# Designing a helical minibinder against a RelE/ParE family toxin

The target is a RelE/ParE family toxin from Methylococcaceae, one half of a type II toxin-antitoxin pair. The binder is a helical minibinder of 89 residues. All structures and outcomes below were computed, not measured, so every statement about binding is a prediction.

Target sequence: MKYAFHPEAADEYAETVAYYKSLRTELGMRFDKAIKSVIASACELPARYRLELPPTIHKGRVQGFPYNVIFREVEDGIQILAVAHHRRRPLYWLGRV

Starting binder sequence: SLAELFARDPERFYEAAKRMFRKSVEGALEAFEEMLDSGLVPEKNALELMVILYKIVKHSEKGMEVLEELAEYAREVMAEQRRRARRSR

Folding the sequences together gives this model.
């Protein structure tokens, strides 16, 4: 039931929140809430999200934003591998595994 | 076989895979699809395989396209393996 960010995923998250906040504060807050919603849902049951790569890497859509949370199951929870814009090349985060 | 090499000696597998991609990206795709079809790559090791191949192709547009196709193929093969395992119970 725990989660952690890979350092590069944490950077992507912070940068994206900052980007949306620079447009409008409440948009940044909505993005942050949407990310946290995916993380909480993934911690509850990772298997509800599609496998991006077997056996343990899943992809969860960030509602209302052109982003996915890429995460993997780990012994005590999940590790966030990427906060990935839909236009990023698929699998660009593989080096973080 | 590639699957046996992958299991026994990942460093030699890495070097062999590099040579295969340099020779023919399409040929590499076919060989790795056959490797997955063999049943000799356990699902638990599929991620390790993809990471090794990524390190080889991450700077090549065509190589990354092959990796994306191979990822889709791996999903299909592993899903079929899971279905067969359920039926035999």
């Amino acid at each position: 039931m725990k989660y952690a960010f890979h350092p590069e995923a944490a950077d992507e998250y912070a940068e994206t929140v900052a980007y949306y906040k620079s447009l409008r504060t409440e948009l940044g807050m909505r993005f942050d809430k949407a990310i946290k919603s995916v993380i909480a849902s993934a911690c509850e049951l990772p298997a509800r999200y599609r496998l991006e790569l077997p056996p343990t890497i899943h992809k969860g859509r960030v509602q209302g934003f052109p982003y996915n949370v890429i995460f993997r199951e780990v012994e005590d929870g999940i590790q966030i591998l990427a906060v990935a814009h839909h236009r990023r090349r698929p699998l660009y985060w593989l080096g973080r595994v | 076989s590639l699957a046996e090499l992958f299991a026994r000696d990942p460093e030699r597998f890495y070097e062999a895979a590099k040579r295969m991609f340099r020779k023919s990206v399409e040929g590499a795709l076919e060989a790795f699809e056959e490797m997955l079809d063999s049943g000799l790559v356990p699902e638990k090791n599929a991620l390790e395989l993809m990471v090794i191949l990524y390190k080889i192709v991450k700077h090549s547009e065509k190589g990354m396209e092959v990796l994306e196709e191979l990822a889709e193929y791996a999903r299909e093969v592993m899903a079929e393996q899971r279905r067969r395992a359920r039926r035999s119970r």

The site poses a mixed chemical problem. One part is a loop with greasy Leu53 and two rigid prolines, Pro54 and Pro55, flanked by Arg50 and Glu52. Another runs from positively charged Arg89 through Leu91, Tyr92 and Leu94 to Gly95, with Val97 nearby. A binder must cover the greasy patches, answer the charge and satisfy exposed backbone.

The starting binder does this with helices 4 and 5. Each trial below altered one or two binder residues of the parent sequence, the best design so far. An edit was carried forward only if it was predicted to improve on that parent.

## Trial 1: Glu43→Thr

Glu43 sits on the binder's helix 4, where it rested against the target's Pro55. The edit put a shorter, uncharged side chain there.

With Glu43→Thr, predicted binding deteriorated sharply versus the parent sequence, which stayed unchanged. The model no longer settled on a dependable placement for Thr43. A likely reason is that threonine is too short to cover the proline as glutamate did.

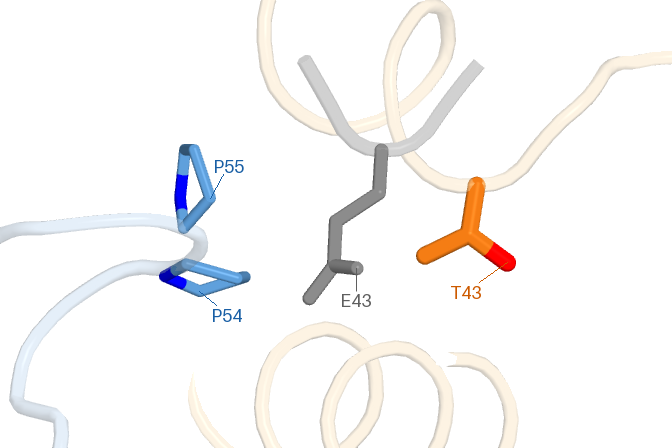
Glu43→Thr beside target residues Pro54 and Pro55, with the old side chain in gray, the new one in orange and the target in blue. These views use one predicted model apiece and draw its polar contacts as dashes; some don't hold up in repeat predictions, and the text doesn't count them.

## Trial 2: Tyr54→Met + Arg75→Phe

Tyr54, on helix 4, touched the target's Tyr92, Leu94 and Gly95 and hydrogen-bonded to the backbone of Tyr92. Arg75, on helix 5, hydrogen-bonded to the backbone of Glu52. Both edits replaced polar groups with greasy ones.

There was reason to expect that the pair would make binding much weaker, so the parent sequence stayed. Neither new residue had a reliable modelled position. Neither side chain can form the old hydrogen bonds, which may explain the loss, but the trial cannot divide the blame.

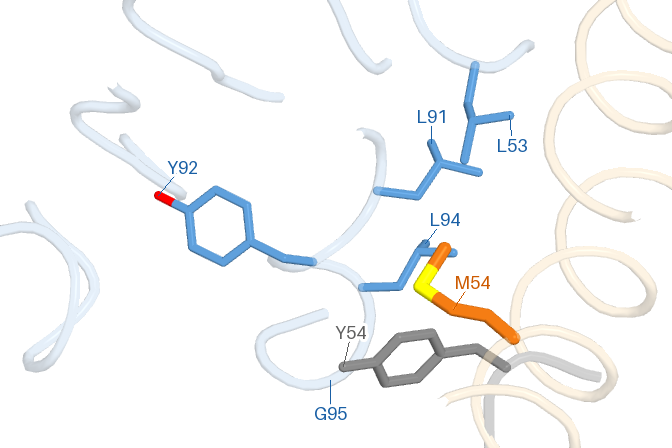
Tyr54→Met beside target residues Leu53, Leu91, Tyr92, Leu94 and Gly95.

## Trial 3: Glu30→Lys + Glu33→Lys

Both glutamates lie on helix 3 and had no steady contact with the target. The edits reversed two charges away from the interface.

Given both edits, the binder was predicted to bind the target better, and they were carried forward. The new lysines touched nothing on the target either. Arg75 now also rested against Glu52, though close to the like-charged Arg50. The contacts don't explain the gain; a shift in the binder's own charge balance is one possibility.

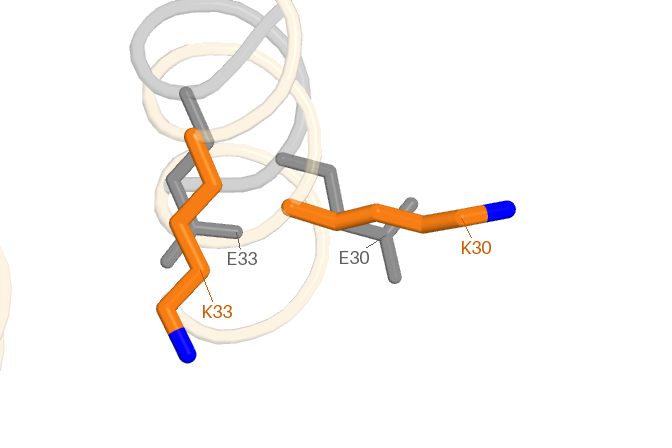
Glu30→Lys and Glu33→Lys, with no target residue close enough to be drawn.

## Trial 4: Ala46→Phe

Ala46, on helix 4, only grazed the target's Pro54. The edit replaced a tiny side chain with a large aromatic one.

With Ala46→Phe, predicted binding improved over the parent sequence, and the edit was carried forward. Phe46 lay firmly against Pro54, and Arg75 shifted its packing from Glu52 to that same proline. Aromatic rings generally suit prolines, so the added greasy contact probably helped.

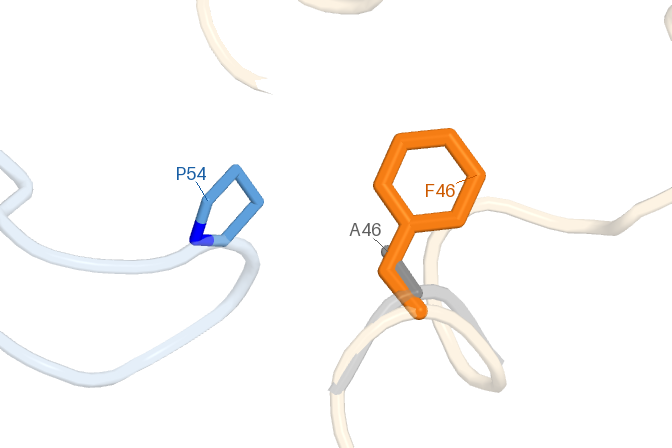
Ala46→Phe beside target residue Pro54.

## Trial 5: Met50→Leu

Met50, on helix 4, covered the target's Leu53. Leucine is also greasy, but branched and shorter.

There was reason to expect that Met50→Leu would make binding weaker, and the parent sequence stood. Leu50 still met Leu53, while Glu43 lost its contact with Pro55. The preserved contact suggests that greasiness alone is not enough here and that side-chain shape may matter.

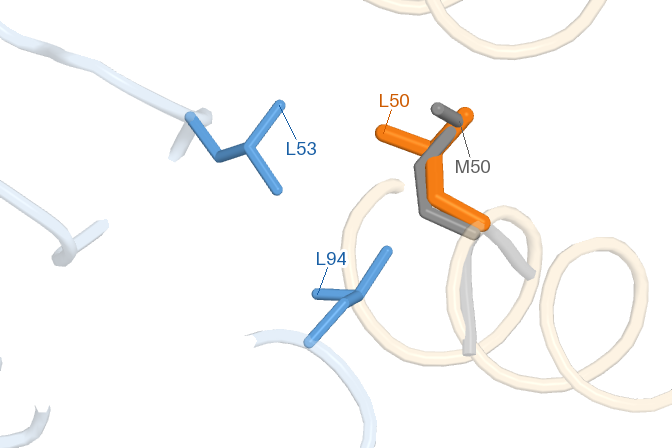
Met50→Leu beside target residues Leu53 and Leu94.

## Trial 6: Leu67→Arg

Leu67, on helix 5, sat against the target's Leu91. The edit swapped a greasy side chain for a long, positively charged one.

If given Leu67→Arg, the binder was predicted to bind the target far worse, so the edit was dropped. Arg67 had no trustworthy modelled placement. A charged group is a poor partner for Leu91, which probably accounts for the loss.

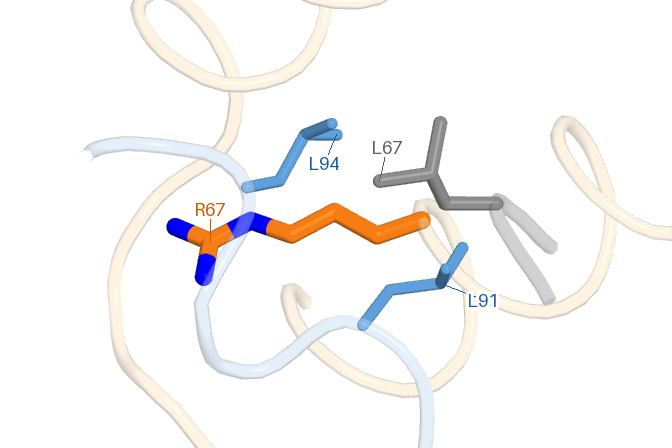
Leu67→Arg beside target residues Leu91 and Leu94.

## Trial 7: Ala16→Val

Ala16 lies on helix 2 and had no steady contact with the target. Valine is slightly larger and greasier.

With Ala16→Val, predicted binding held steady versus the parent sequence, which was kept. Val16 made no steady target contact either, so a neutral result is unsurprising.

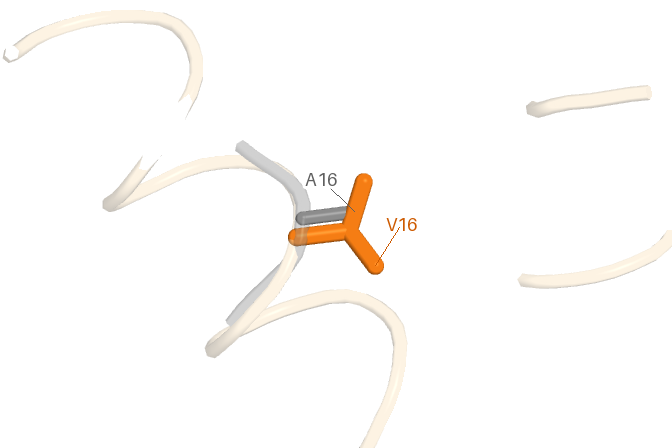
Ala16→Val, with no target residue close enough to be drawn.

## Trial 8: Met50→Ile

This trial returned to Met50 and its contact with the target's Leu53, this time using isoleucine, which branches close to the backbone.

There was reason to expect that Met50→Ile would make binding weaker, and it was not kept. Ile50 still touched Leu53. Nearby, Leu47 gained a backbone-to-backbone hydrogen bond with Pro54, Arg75 met Glu52 and Met78 met Leu51. These extra contacts don't explain the decline, though a poorer fit of the branched side chain might.

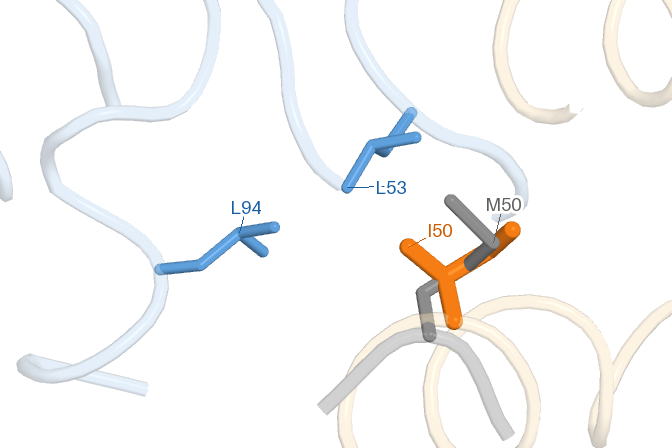
Met50→Ile beside target residues Leu53 and Leu94.

## Trial 9: Val51→Phe

Val51, on helix 4, rested against the target's Val97. Phenylalanine is greasy too, but much larger.

If given Val51→Phe, the binder was predicted to bind the target worse, so the parent sequence remained. Phe51 kept Val97 and added Gly95. More contact did not bring better predicted binding, perhaps because the ring is too bulky for this spot.

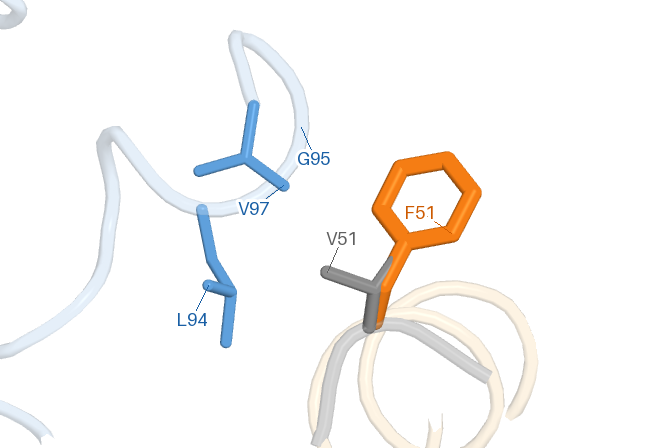
Val51→Phe beside target residues Leu94, Gly95 and Val97.

## Trial 10: Leu29→Lys + Val77→Ala

Leu29, on helix 3, and Val77, on helix 5, both lacked steady target contacts. One edit added a charge; the other trimmed a greasy side chain.

With both edits, predicted binding held steady versus the parent sequence, which was retained. Neither new residue reached the target, although Arg75 regained contact with Glu52. The lack of direct contact fits the neutral outcome.

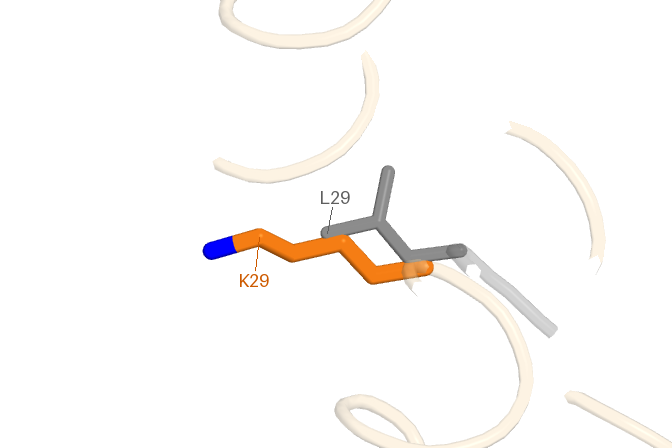
Leu29→Lys, with no target residue close enough to be drawn.

## Trial 11: Met78→Asp

Met78, on helix 5, lay against the target's Pro54. The edit replaced a long greasy side chain with a short, negatively charged one.

There was reason to expect that Met78→Asp would make binding neither stronger nor weaker, so the parent sequence stayed. Asp78 still touched Pro54. This contact apparently does not depend on a greasy side chain.

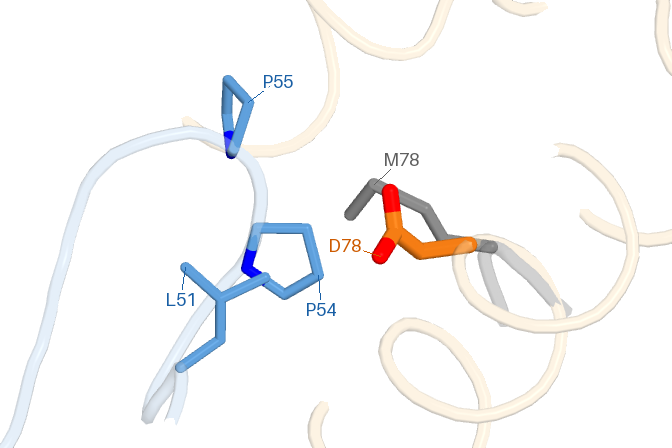
Met78→Asp beside target residues Leu51, Pro54 and Pro55.

## Trial 12: Glu68→Trp + Ala74→Val

Glu68, on helix 5, formed a salt bridge with the target's Arg89 and touched Pro90. Ala74, on the same helix, was only marginally near Pro54. Both edits added greasy bulk.

If given this pair, the binder was predicted to bind the target worse, and neither edit was kept. Trp68 met Arg89 and Tyr92, while Val74 came only marginally near Leu53. Glu43 moved from Pro55 to Pro54, and Leu47 gained contact with Pro55 and a backbone hydrogen bond with Pro54. The salt bridge from Glu61 to Arg89 also vanished, as did Met64's contact there. Lost charge pairing may have outweighed the gains, but the edits were not separated.

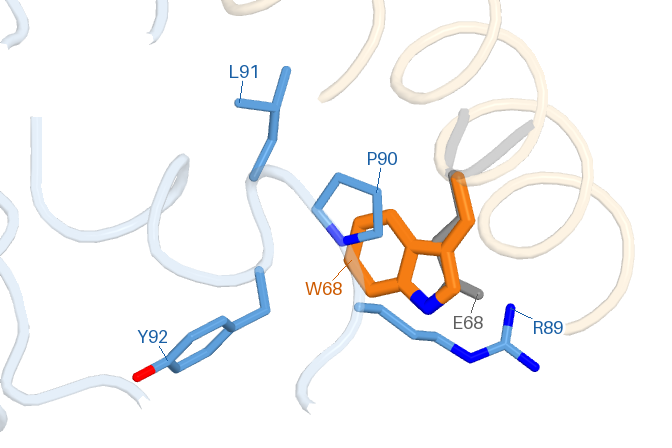
Glu68→Trp beside target residues Arg89, Pro90, Leu91 and Tyr92.

## Trial 13: Phe46→Leu + Glu68→His

Phe46 covered the target's Pro54, while Glu68 paired with Arg89 and touched Pro90. The edits exchanged an aromatic side chain for a smaller greasy one and removed a negative charge.

With both edits, predicted binding held steady versus the parent sequence, which was kept. Leu46 still covered Pro54 and His68 still touched Pro90, but the salt bridge from position 68 was gone. Glu43 gained Pro54 and Met64 gained Leu91, while Val51 lost Val97. These gains may have offset the losses.

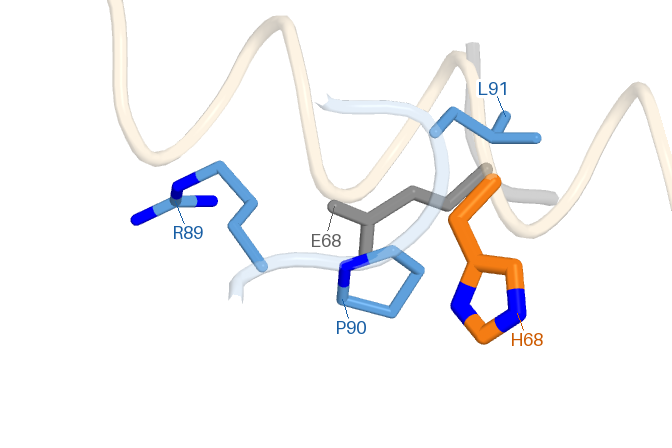
Glu68→His beside target residues Arg89, Pro90 and Leu91.

## Trial 14: Lys44→Ile + Val51→Asn

Lys44, on helix 4, was only marginally near the target's Pro55, while Val51 rested against Val97. One edit removed a charge; the other put a polar side chain on a greasy contact.

There was reason to expect that the pair would make binding much weaker, and the parent sequence stood. Ile44 had no steady target contact. Asn51 hydrogen-bonded to the backbone of Leu94 but gave up Val97, and Leu47 left Val97 for Pro54 and Pro55. Losing greasy cover over Val97 is a plausible cause, though the edits came together.

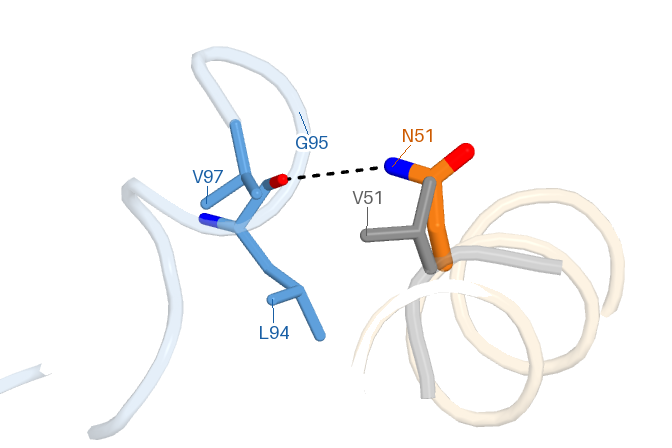
Val51→Asn beside target residues Leu94, Gly95 and Val97.

## Trial 15: Glu65→Ala

Glu65, on helix 5, was only marginally near the target's Arg89. The edit removed its charge.

If given Glu65→Ala, the binder was predicted to bind the target no differently, so the parent sequence remained. Ala65 stayed just as marginal, while Glu61 added a hydrogen bond from its backbone to Arg89. Glu61 and Glu68 already paired with that arginine, so a third acid was probably dispensable.

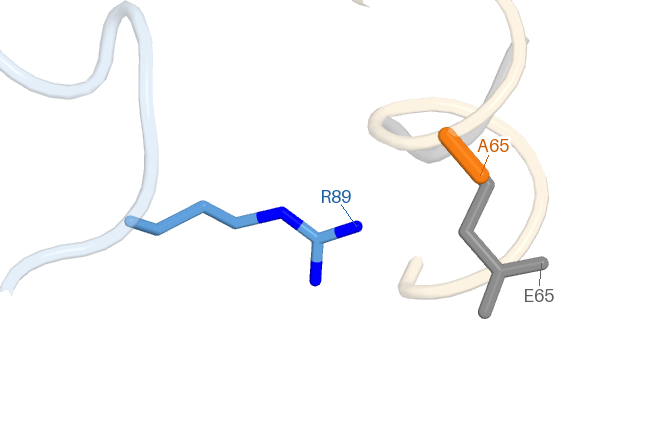
Glu65→Ala beside target residue Arg89.

## Trial 16: Ala74→Gly

Ala74, on helix 5, made only marginal contact with the target's Pro54. Glycine removes even its small side chain, and usually makes a helix more flexible.

With Ala74→Gly, predicted binding improved over the parent sequence, and the edit was carried forward. Gly74 had no steady target contact, while Glu43 now reached Pro54 as well. The contacts explain little of the gain; extra room beside the loop is one possibility.

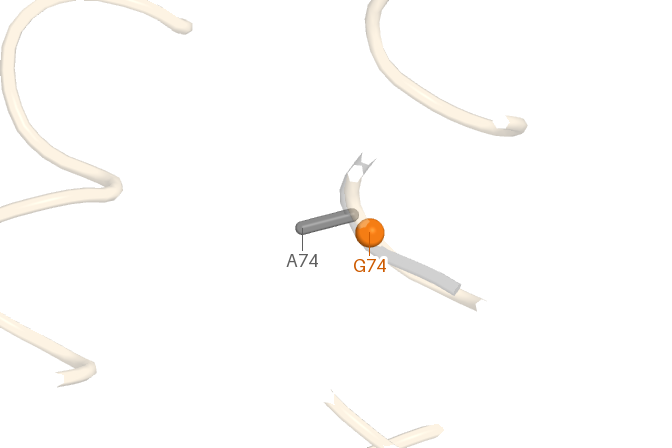
Ala74→Gly, with no target residue close enough to be drawn.

## Trial 17: Val51→Ile + Tyr54→Ser

Val51 rested against the target's Val97. Tyr54 touched Leu94 and Gly95 and hydrogen-bonded to the backbone of Tyr92. The edits slightly enlarged the first side chain and drastically shortened the second.

There was reason to expect that the pair would make binding weaker, so neither edit was kept. Ile51 touched Leu94 and Val97, but Ser54 kept only Leu94. Leu47 swapped Val97 for Leu53, and Arg75 gained Glu52. Serine's small size probably cost contact, although the pair leaves each edit's share unknown.

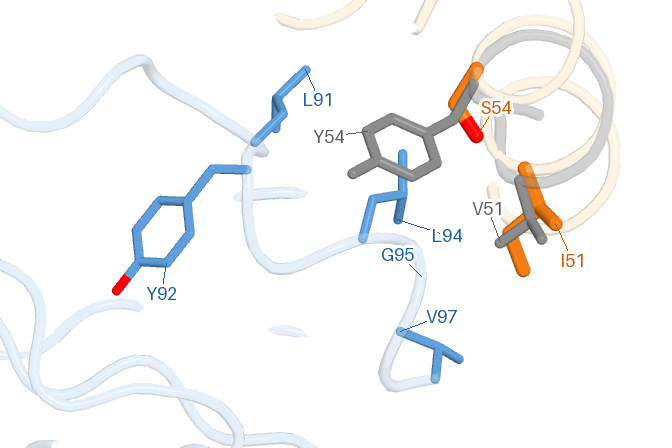
Val51→Ile and Tyr54→Ser beside target residues Leu91, Tyr92, Leu94, Gly95 and Val97.

## Trial 18: Glu61→Pro + Ala71→Tyr

Glu61, on helix 5, formed a salt bridge with the target's Arg89. Ala71, on the same helix, was only marginally near Leu53 and Leu91. The edits introduced a helix-disrupting proline and a large aromatic side chain.

If given this pair, the binder was predicted to bind the target worse, and the parent sequence stayed. Tyr71 hydrogen-bonded to Glu52 and its backbone and touched Leu53 and Leu91. Leu47 also gained Leu53 and a backbone hydrogen bond with Pro54. But Pro61 lost Arg89, Glu43 lost Pro55, and Tyr54 and Arg75 lost their hydrogen bonds to the target's backbone. Proline's poor fit within helices may have contributed, but the trial does not isolate it.

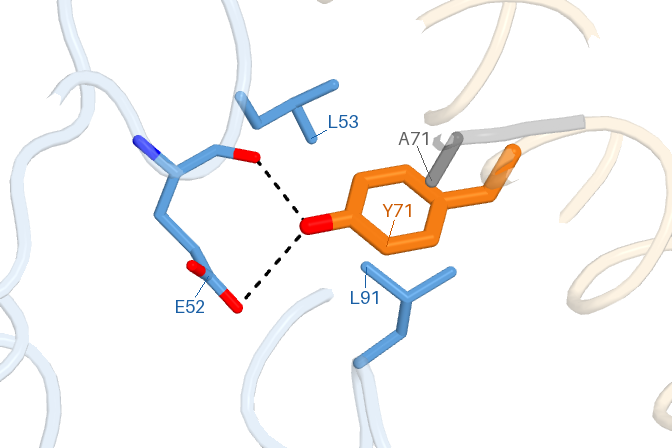
Ala71→Tyr beside target residues Glu52, Leu53 and Leu91.

## The best design

The best design combined Glu30→Lys, Glu33→Lys, Ala46→Phe and Ala74→Gly. It was predicted to bind far better than the starting binder, with a confidently modelled interface.

Final binder sequence: SLAELFARDPERFYEAAKRMFRKSVEGALKAFKEMLDSGLVPEKNFLELMVILYKIVKHSEKGMEVLEELAEYGREVMAEQRRRARRSR

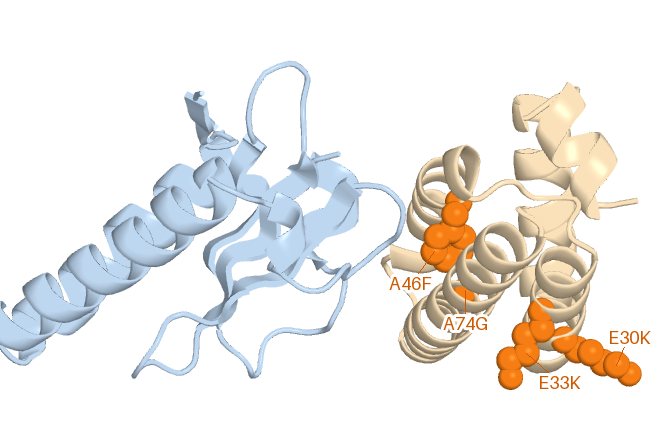
The whole final complex, with the target in pale blue, the binder in pale orange and the side chains that differ from the start as orange spheres.

## What this target wants from a binder

Around the target's Leu53, Pro54 and Pro55, the predictions favor a large greasy side chain at binder position 46, an unbranched methionine at 50 and glutamate at 43. Phenylalanine at 46 beat alanine; leucine there came out level, but only alongside another edit. Both branched replacements for Met50 did worse. Position 78 is more forgiving, since aspartate was tolerated, and glycine is favored at 74.

Near Val97, they favor a compact greasy residue at 51. Phenylalanine alone did worse; asparagine and isoleucine also failed to help, but each came with another edit. Leucine at 67 suits Leu91, where arginine was strongly disfavored.

Tyr54 and Arg75 appear valuable for their hydrogen bonds to the target's backbone, although neither was tested alone. Arg89 is best answered with acids at 61 and 68, a lesson also drawn from paired edits and weakened by the neutral trial with His68. Glu65 seems dispensable.

The predictions therefore advise against putting positive charge on Leu91, crowding Val97 or counting added contacts as proof of improvement. Residues away from the interface deserve attention too: the paired lysines on helix 3 helped without touching the target, for reasons the contacts leave open.